Side-chain replacements in a nanobody designed against 6-carboxy-5,6,7,8-tetrahydropterin synthase

The target is bacterial 6-carboxy-5,6,7,8-tetrahydropterin synthase: MFYVTKEFTFDAAHKLLSYHGKCENLHGHTYKLRVTVYGKPDDEGMVIDFIELKKMVKNNVLNKLDHSYINEFIEQPSAENISKWIYDRLKPVIDNDRRELHEITLWETPTSFVCYKGENK

The starting nanobody, numbered sequentially along its chain, is: EVQLVESGGRLVRTGGSLRLSCAASGFTSNNIFVGWFRQAPGKEREVVAAIMTNSDFTWHADFVKGRFTISRDNAKNTVYLQMNSLKPEDTAVYYCAAKDMYSQPVGLAYWGQGTQVTVSS

Predicted starting complex, target first:
Amino acid sequence: MFYVTKEFTFDAAHKLLSYHGKCENLHGHTYKLRVTVYGKPDDEGMVIDFIELKKMVKNNVLNKLDHSYINEFIEQPSAENISKWIYDRLKPVIDNDRRELHEITLWETPTSFVCYKGENK
Amino acid sequence: EVQLVESGGRLVRTGGSLRLSCAASGFTSNNIFVGWFRQAPGKEREVVAAIMTNSDFTWHADFVKGRFTISRDNAKNTVYLQMNSLKPEDTAVYYCAAKDMYSQPVGLAYWGQGTQVTVSS
């Protein structure tokens, strides 16, 4: 069994809703996204083809997130909620009998990140 | 000290064009997130467009897509808002606001004083 990972970047903006209400809390970030897949190699020795992983992430995640205002589709776009949104979109297209999505890591800054592994079982 | 100065607001006819400028000074880095906002009388301030000075990121609100274009000239430390096909509902005070993307203060830290745009029928 292997852990296979690929990293991506995207630029997006968001506003965090404030309980104190008045000021625009607009943030722009260059996010880094790490996608980790766990599983058994196929007949060609791969858990997942990196080209196919790139296409899955681009088509299901980055086409929506990159150059976006995230509040248009995530009500409270904290790093935690964005990472869960990414995970939930990737899980059904990555998982099969041989492999599963293991972890999403999302950096808001070079030093600040969130890890999400799905709901605990 | 950081200063933002908007200019270019004036009276224009419906269908006209106008370019706003936001001249920035006092920033010590090239990692600046800039937003254009507007506020009509009796309405809440709303985000119009945003840009990063360190990437090709731009974003425009749906109500201005195809009509307004945000851009920058990093050599002049200036961000522009090109406004075309102006409508009476675009009448507002327009503000630029900015933040160093990696600084610790939450939200947009610096605001200009605003420039008035009036679109007559």

All structures and binding outcomes described here are computed predictions, not measurements.

The first candidate, with histidine in place of Asn31 in the nanobody's CDR1, ranks higher than the starting design. Neither residue touches the target steadily, so the contacts do not explain the gain. This candidate becomes the reference, the best design so far, on which new candidates are built and against which they are ranked.

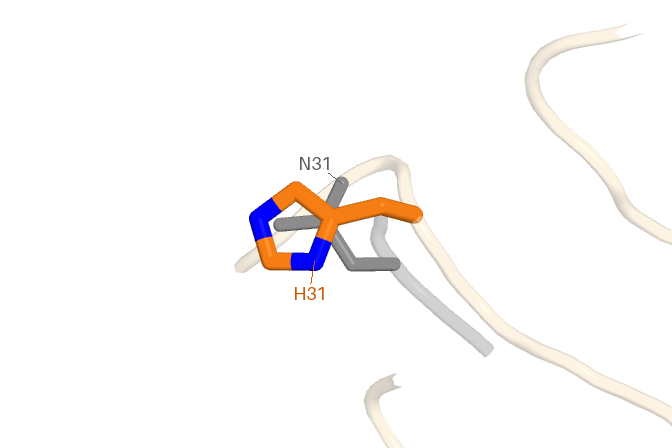
Histidine in place of Asn31, with the old side chain gray and the new one orange; target residues, blue in other close-ups, are too distant to be drawn. The close-ups each come from a single predicted structure, whose polar contacts are dashed; the text goes by what most predictions agree on, which may be fewer bonds.

Isoleucine in place of Phe57 in CDR2 ranks far lower and is set aside. The phenylalanine lies against target Asp11, Ala12, Ala13 and His67, and its backbone hydrogen-bonds to His67. With isoleucine the nanobody cannot be placed reliably, which suggests that a short, branched side chain is a poor substitute for the flat ring.

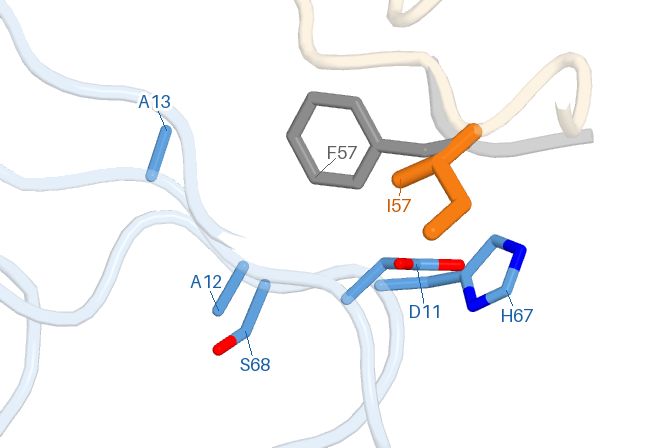
Isoleucine in place of Phe57, laid onto the earlier pose, with target Asp11, Ala12, Ala13 and His67.

With leucine in place of Phe57, the candidate also ranks far lower, and no dependable complex emerges. Leucine branches farther from the backbone than isoleucine and is similarly hydrophobic, so hydrophobicity alone appears insufficient on this patch.

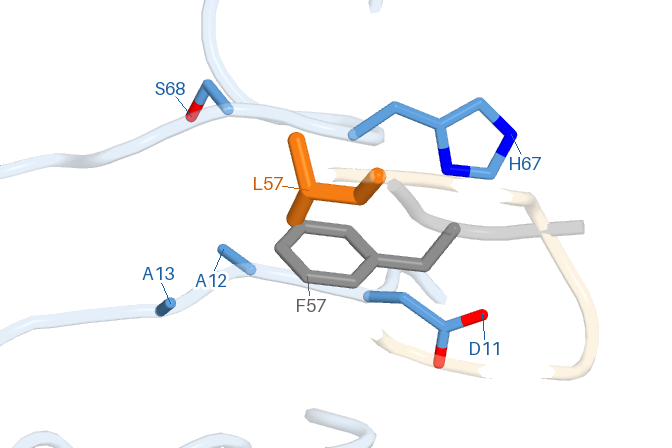
Leucine in place of Phe57, with target Asp11, Ala12, Ala13 and His67.

Glutamate in place of Leu108 in CDR3 ranks far below the reference. The leucine only grazes target Glu24 and Leu26, yet the replacement leaves the binding mode uncertain. A carboxylate may be repelled by Glu24 and poorly accommodated beside the nonpolar Leu26.

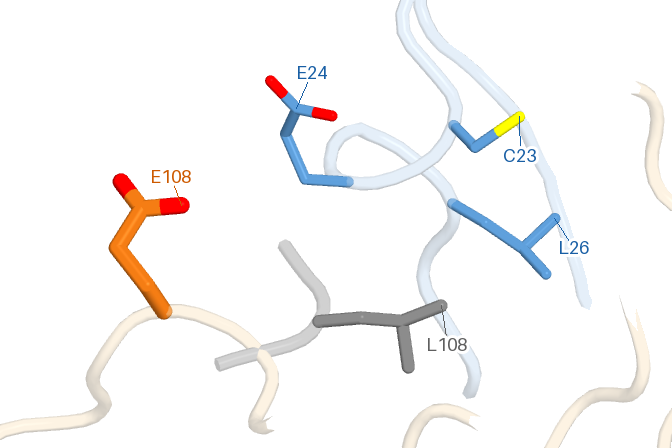
Glutamate in place of Leu108, laid onto the earlier pose, with target Cys23, Glu24 and Leu26.

Methionine in place of Leu108 ranks about level with the reference. It rests on target Leu26 and forms a backbone-to-backbone hydrogen bond with target Glu24, while the backbone of nanobody Gly107 gains a bond to target His27. These additions bring no clear predicted benefit, and leucine stays.

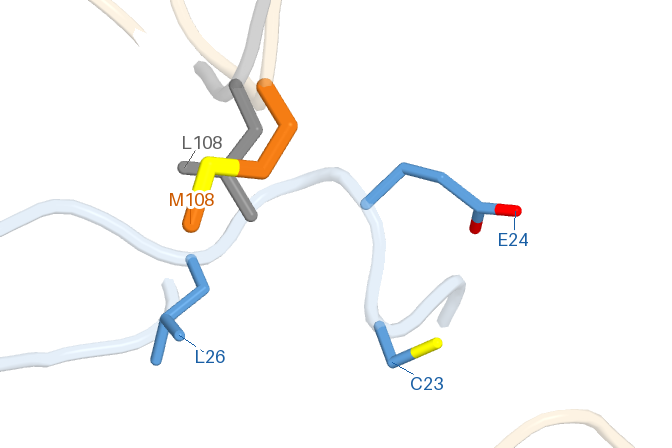
Methionine in place of Leu108, with target Cys23, Glu24 and Leu26.

A candidate with tryptophan in place of Tyr102 in CDR3 ranks lower. Tyrosine sits against target Pro110, and the larger indole reaches Thr109 as well. Nanobody Trp59 also gains contact with target Leu26, and nanobody Asp62 is no longer near the like-charged target Glu72. These changes look favorable and do not account for the decline; the replacement is dropped.

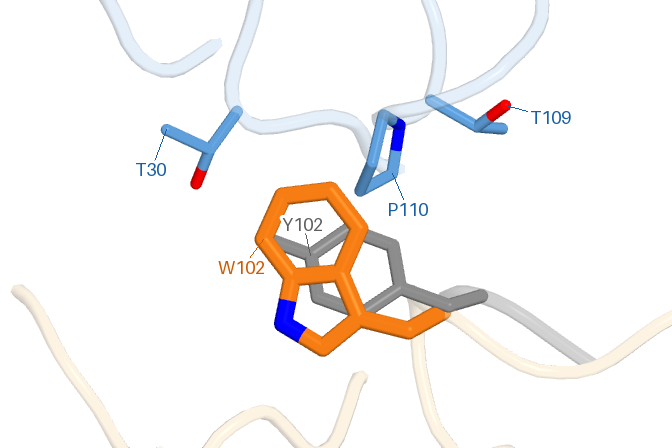
Tryptophan in place of Tyr102, with target Thr30, Thr109 and Pro110.

Threonine in place of Asp56 in CDR2 ranks lower, so aspartate remains. Both residues hydrogen-bond to target His67, but only aspartate also packs against it. The carboxylate may be a better partner for the imidazole than a neutral hydroxyl is.

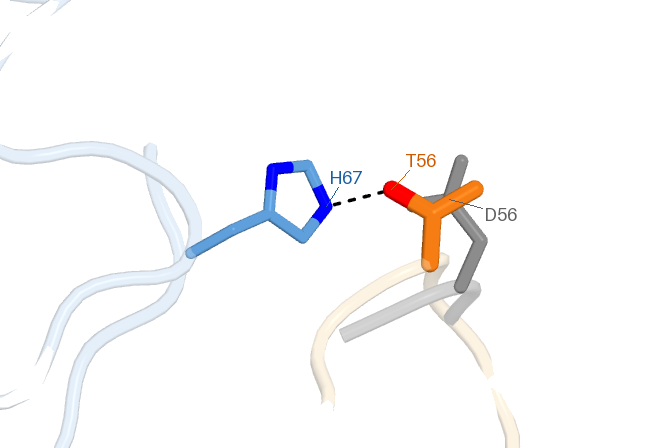
Threonine in place of Asp56, with target His67.

With tryptophan in place of Leu108, the candidate ranks higher and becomes the reference. Leucine's glancing contacts give way to a hydrogen bond to the backbone of target Leu26, and the nanobody shifts on the target. Its His31 now hydrogen-bonds to target Asp11 and Thr30, its Met52 moves from target Gly28 and His29 to Ala12, and its Ser55 loses a bond to Asp11. The indole supplies a donor that the leucine, methionine and glutamate side chains lack, though the gain may also reflect the wider rearrangement.

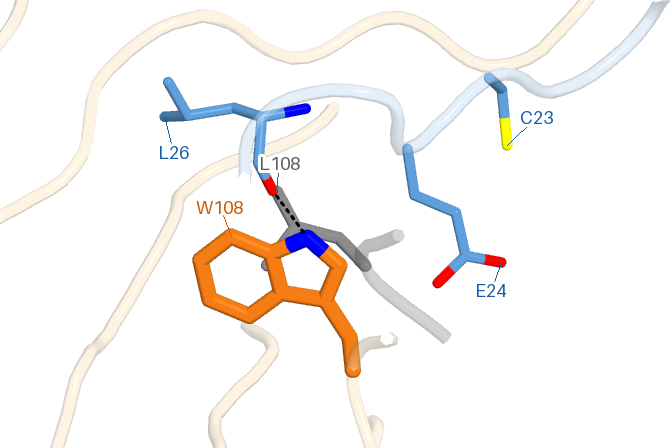
Tryptophan in place of Leu108, with target Cys23, Glu24 and Leu26.

On this reference, isoleucine in place of Phe57 again ranks far lower. The phenyl ring now lies across target Ala13, His67, Ser68 and Tyr69, whereas isoleucine yields no trustworthy placement. The preference for the ring seems to survive the shift.

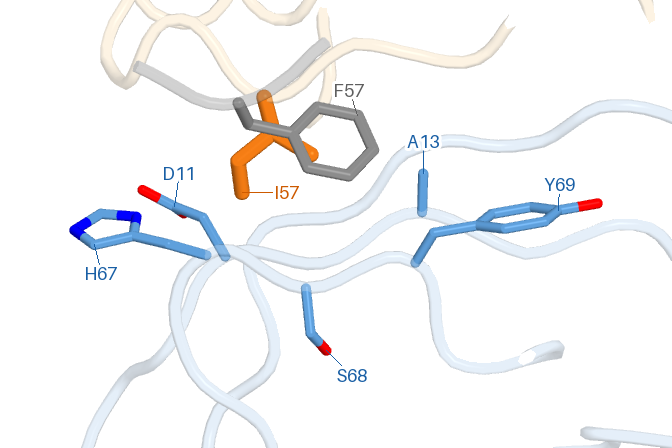
Isoleucine in place of Phe57, with target Ala13, His67, Ser68 and Tyr69.

Glutamine in place of Gly107 in CDR3 leaves the rank essentially unchanged and is not kept. It leans on target His27, which glycine hardly reaches, and nanobody Pro105 meets target Thr109. However, nanobody Gln104 loses its hydrogen bond and packing with target Thr111, and the backbone of nanobody Val106 loses its bond to His27. The gains and losses plausibly cancel.

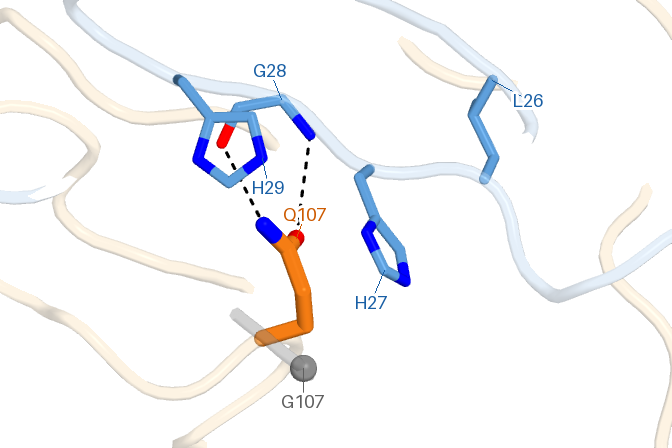
Glutamine in place of Gly107, with target Leu26, His27, Gly28 and His29.

Arginine in place of Tyr102 ranks higher and is carried forward. In the shifted pose, both side chains rest against target Thr30. Nanobody Gln104 gains hydrogen bonds to target Thr109 and the Thr111 backbone, while bonds from nanobody His31 to Thr30 and from the nanobody's Val106 backbone to target His27 disappear. Arginine forms no salt bridge, so it may help by letting CDR3 settle more favorably than a rigid aromatic side chain does.

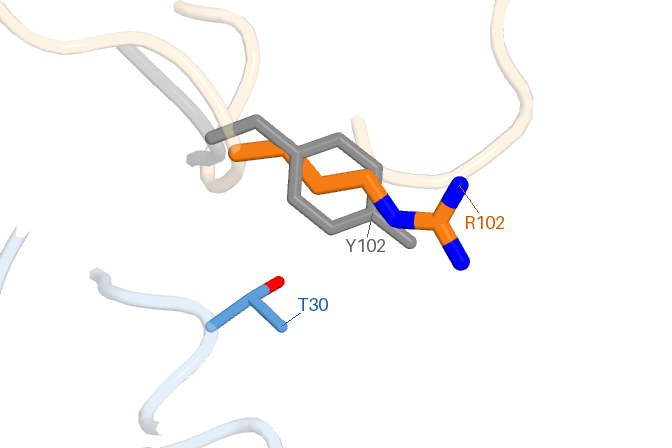
Arginine in place of Tyr102, with target Thr30.

The candidate with threonine in place of Ser103 in CDR3 ranks lower and is discarded. Either residue merely brushes target Pro110, but the neighboring nanobody Gln104 loses its hydrogen bonds to target Thr109 and Thr111. Threonine's extra methyl group may alter the loop enough to misalign that amide.

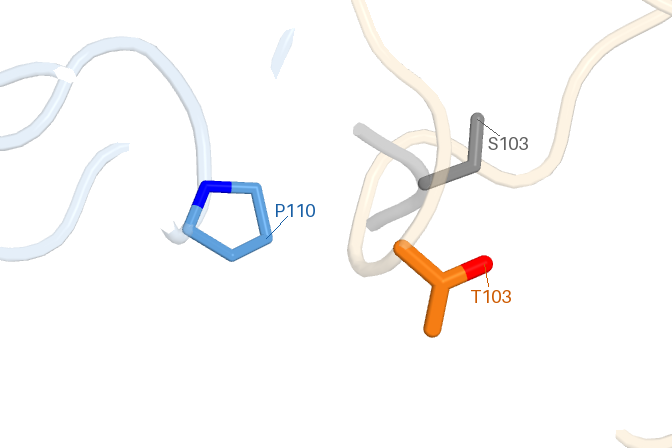
Threonine in place of Ser103, with target Pro110.

Tyrosine in place of Phe57 ranks lower than the reference. The ring still meets target His67, Ser68 and Tyr69 but loses Ala13. The added hydroxyl may keep it from seating against that small nonpolar residue, and phenylalanine is retained.

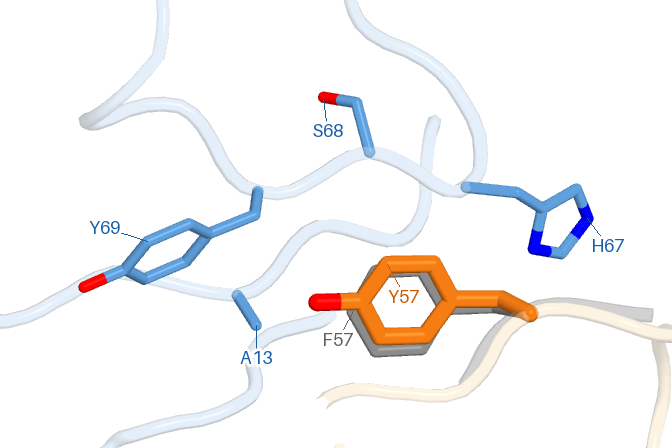
Tyrosine in place of Phe57, with target Ala13, His67, Ser68 and Tyr69.

With histidine in place of Lys99 in CDR3, the rank is about the same, and lysine stays. Both hydrogen-bond to the backbone of target Gly28, although with histidine nanobody Gln104 loses its bond to the target's Thr111 backbone. A donor seems to matter more here than a full positive charge.

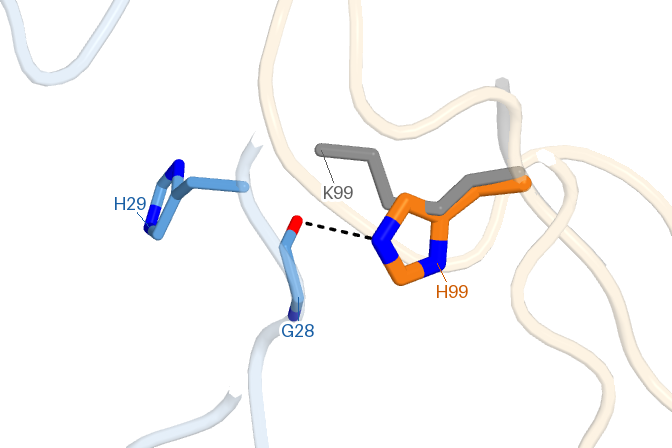
Histidine in place of Lys99, with target Gly28 and His29.

Threonine in place of Val106 in CDR3 ranks on a par with the reference and is not adopted. The two similarly shaped side chains both contact target His29, which apparently tolerates a hydroxyl in exchange for a methyl group.

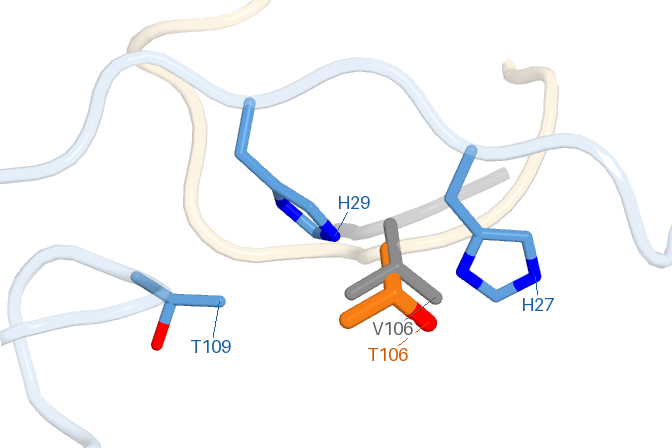
Threonine in place of Val106, with target His27, His29 and Thr109.

Glutamine in place of Phe57 ranks lower, leaving the reference unchanged. It keeps contact with target His67 and Ser68 but gives up Ala13 and Tyr69. Nanobody Met52 picks up Ala13, while nanobody Ser55 loses a hydrogen bond to His67. The flat, polar amide seems to reproduce only part of the ring's packing.

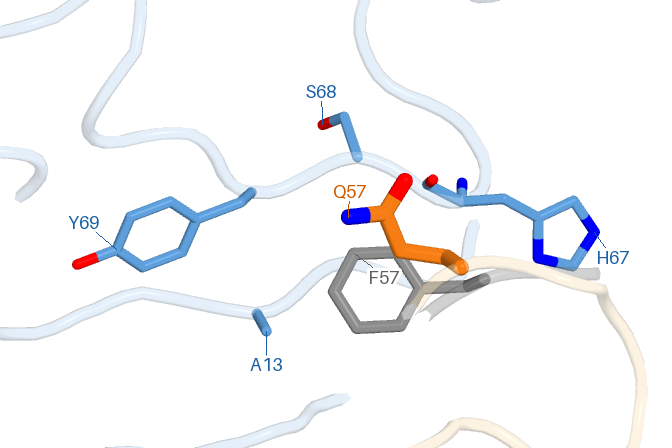
Glutamine in place of Phe57, with target Ala13, His67, Ser68 and Tyr69.

A candidate with glycine in place of Ser55 in CDR2 ranks higher and takes over as the reference. Serine packs against and hydrogen-bonds to target His67, which glycine only skims. In exchange, nanobody Met52 packs against His67 and the backbone of nanobody Asn54 hydrogen-bonds to it. Removing the side chain probably gives the loop room or flexibility to fit around the histidine.

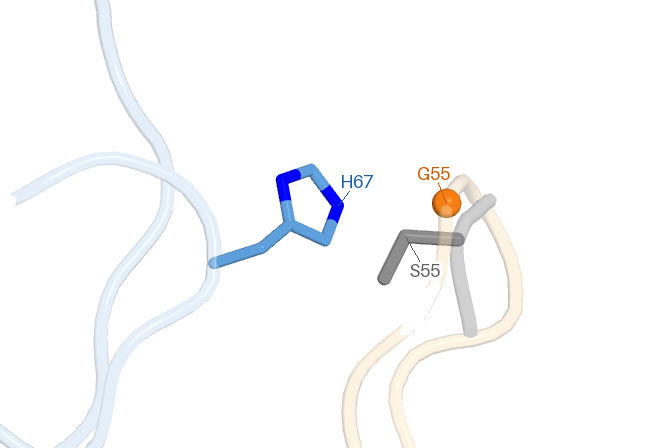
Glycine in place of Ser55, with target His67.

Tyrosine in place of Phe33 in CDR1 ranks far lower and is not retained. The phenylalanine nestles among target Ala13, Leu26, His27 and Gly28, whereas the tyrosine candidate has no reliably modelled arrangement. This site may offer neither space nor a bonding partner for the hydroxyl.

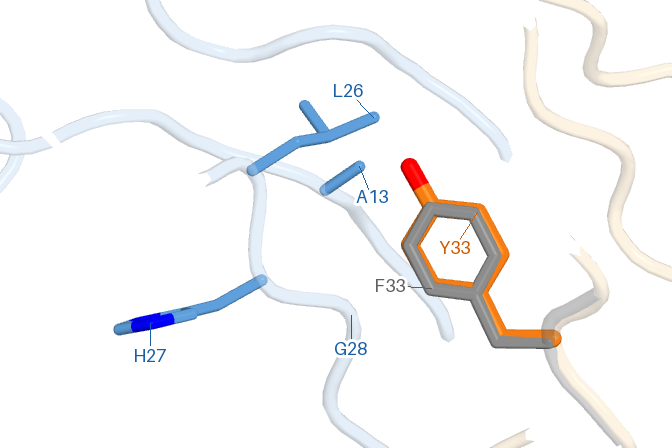
Tyrosine in place of Phe33, laid onto the earlier pose, with target Ala13, Leu26, His27 and Gly28.

The best design overall carries His31, Gly55, Arg102 and Trp108, ranks far higher than the starting design, and has a confidently predicted interface. Its sequence is: EVQLVESGGRLVRTGGSLRLSCAASGFTSNHIFVGWFRQAPGKEREVVAAIMTNGDFTWHADFVKGRFTISRDNAKNTVYLQMNSLKPEDTAVYYCAAKDMRSQPVGWAYWGQGTQVTVSS

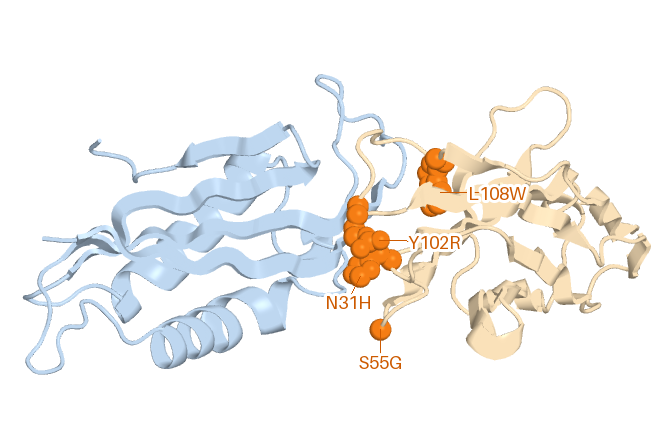
The final complex, with the target pale blue, the nanobody pale orange and the side chains that differ from the start as orange spheres.

Against this target, the predictions favor phenylalanine at nanobody positions 33 and 57. Both rings touch target Ala13, with Phe33 extending over Leu26 to Gly28 and Phe57 over His67 to Tyr69. Nanobody Val47, Met52, Trp59 and Met101 add packing around them, although these positions are not varied here.

In CDR3, the predictions favor side chains that hydrogen-bond to the target: tryptophan at 108 for the Leu26 backbone, lysine or histidine at 99 for the Gly28 backbone, and Gln104 aligned with Thr109 and Thr111. Arginine is preferred at 102 and serine at 103, while 106 accepts valine or threonine and 107 glycine or glutamine. In the other loops, the preferred residues are histidine at 31, glycine at 55 and aspartate at 56.

The predictions weigh most heavily against isoleucine or leucine at nanobody position 57, tyrosine at 33 and glutamate at 108. They also disfavor tyrosine or glutamine at 57, tryptophan at 102, and threonine at 56 or 103. Added contacts alone do not ensure better predicted binding, so a replacement is best judged together with its effect on the surrounding loop.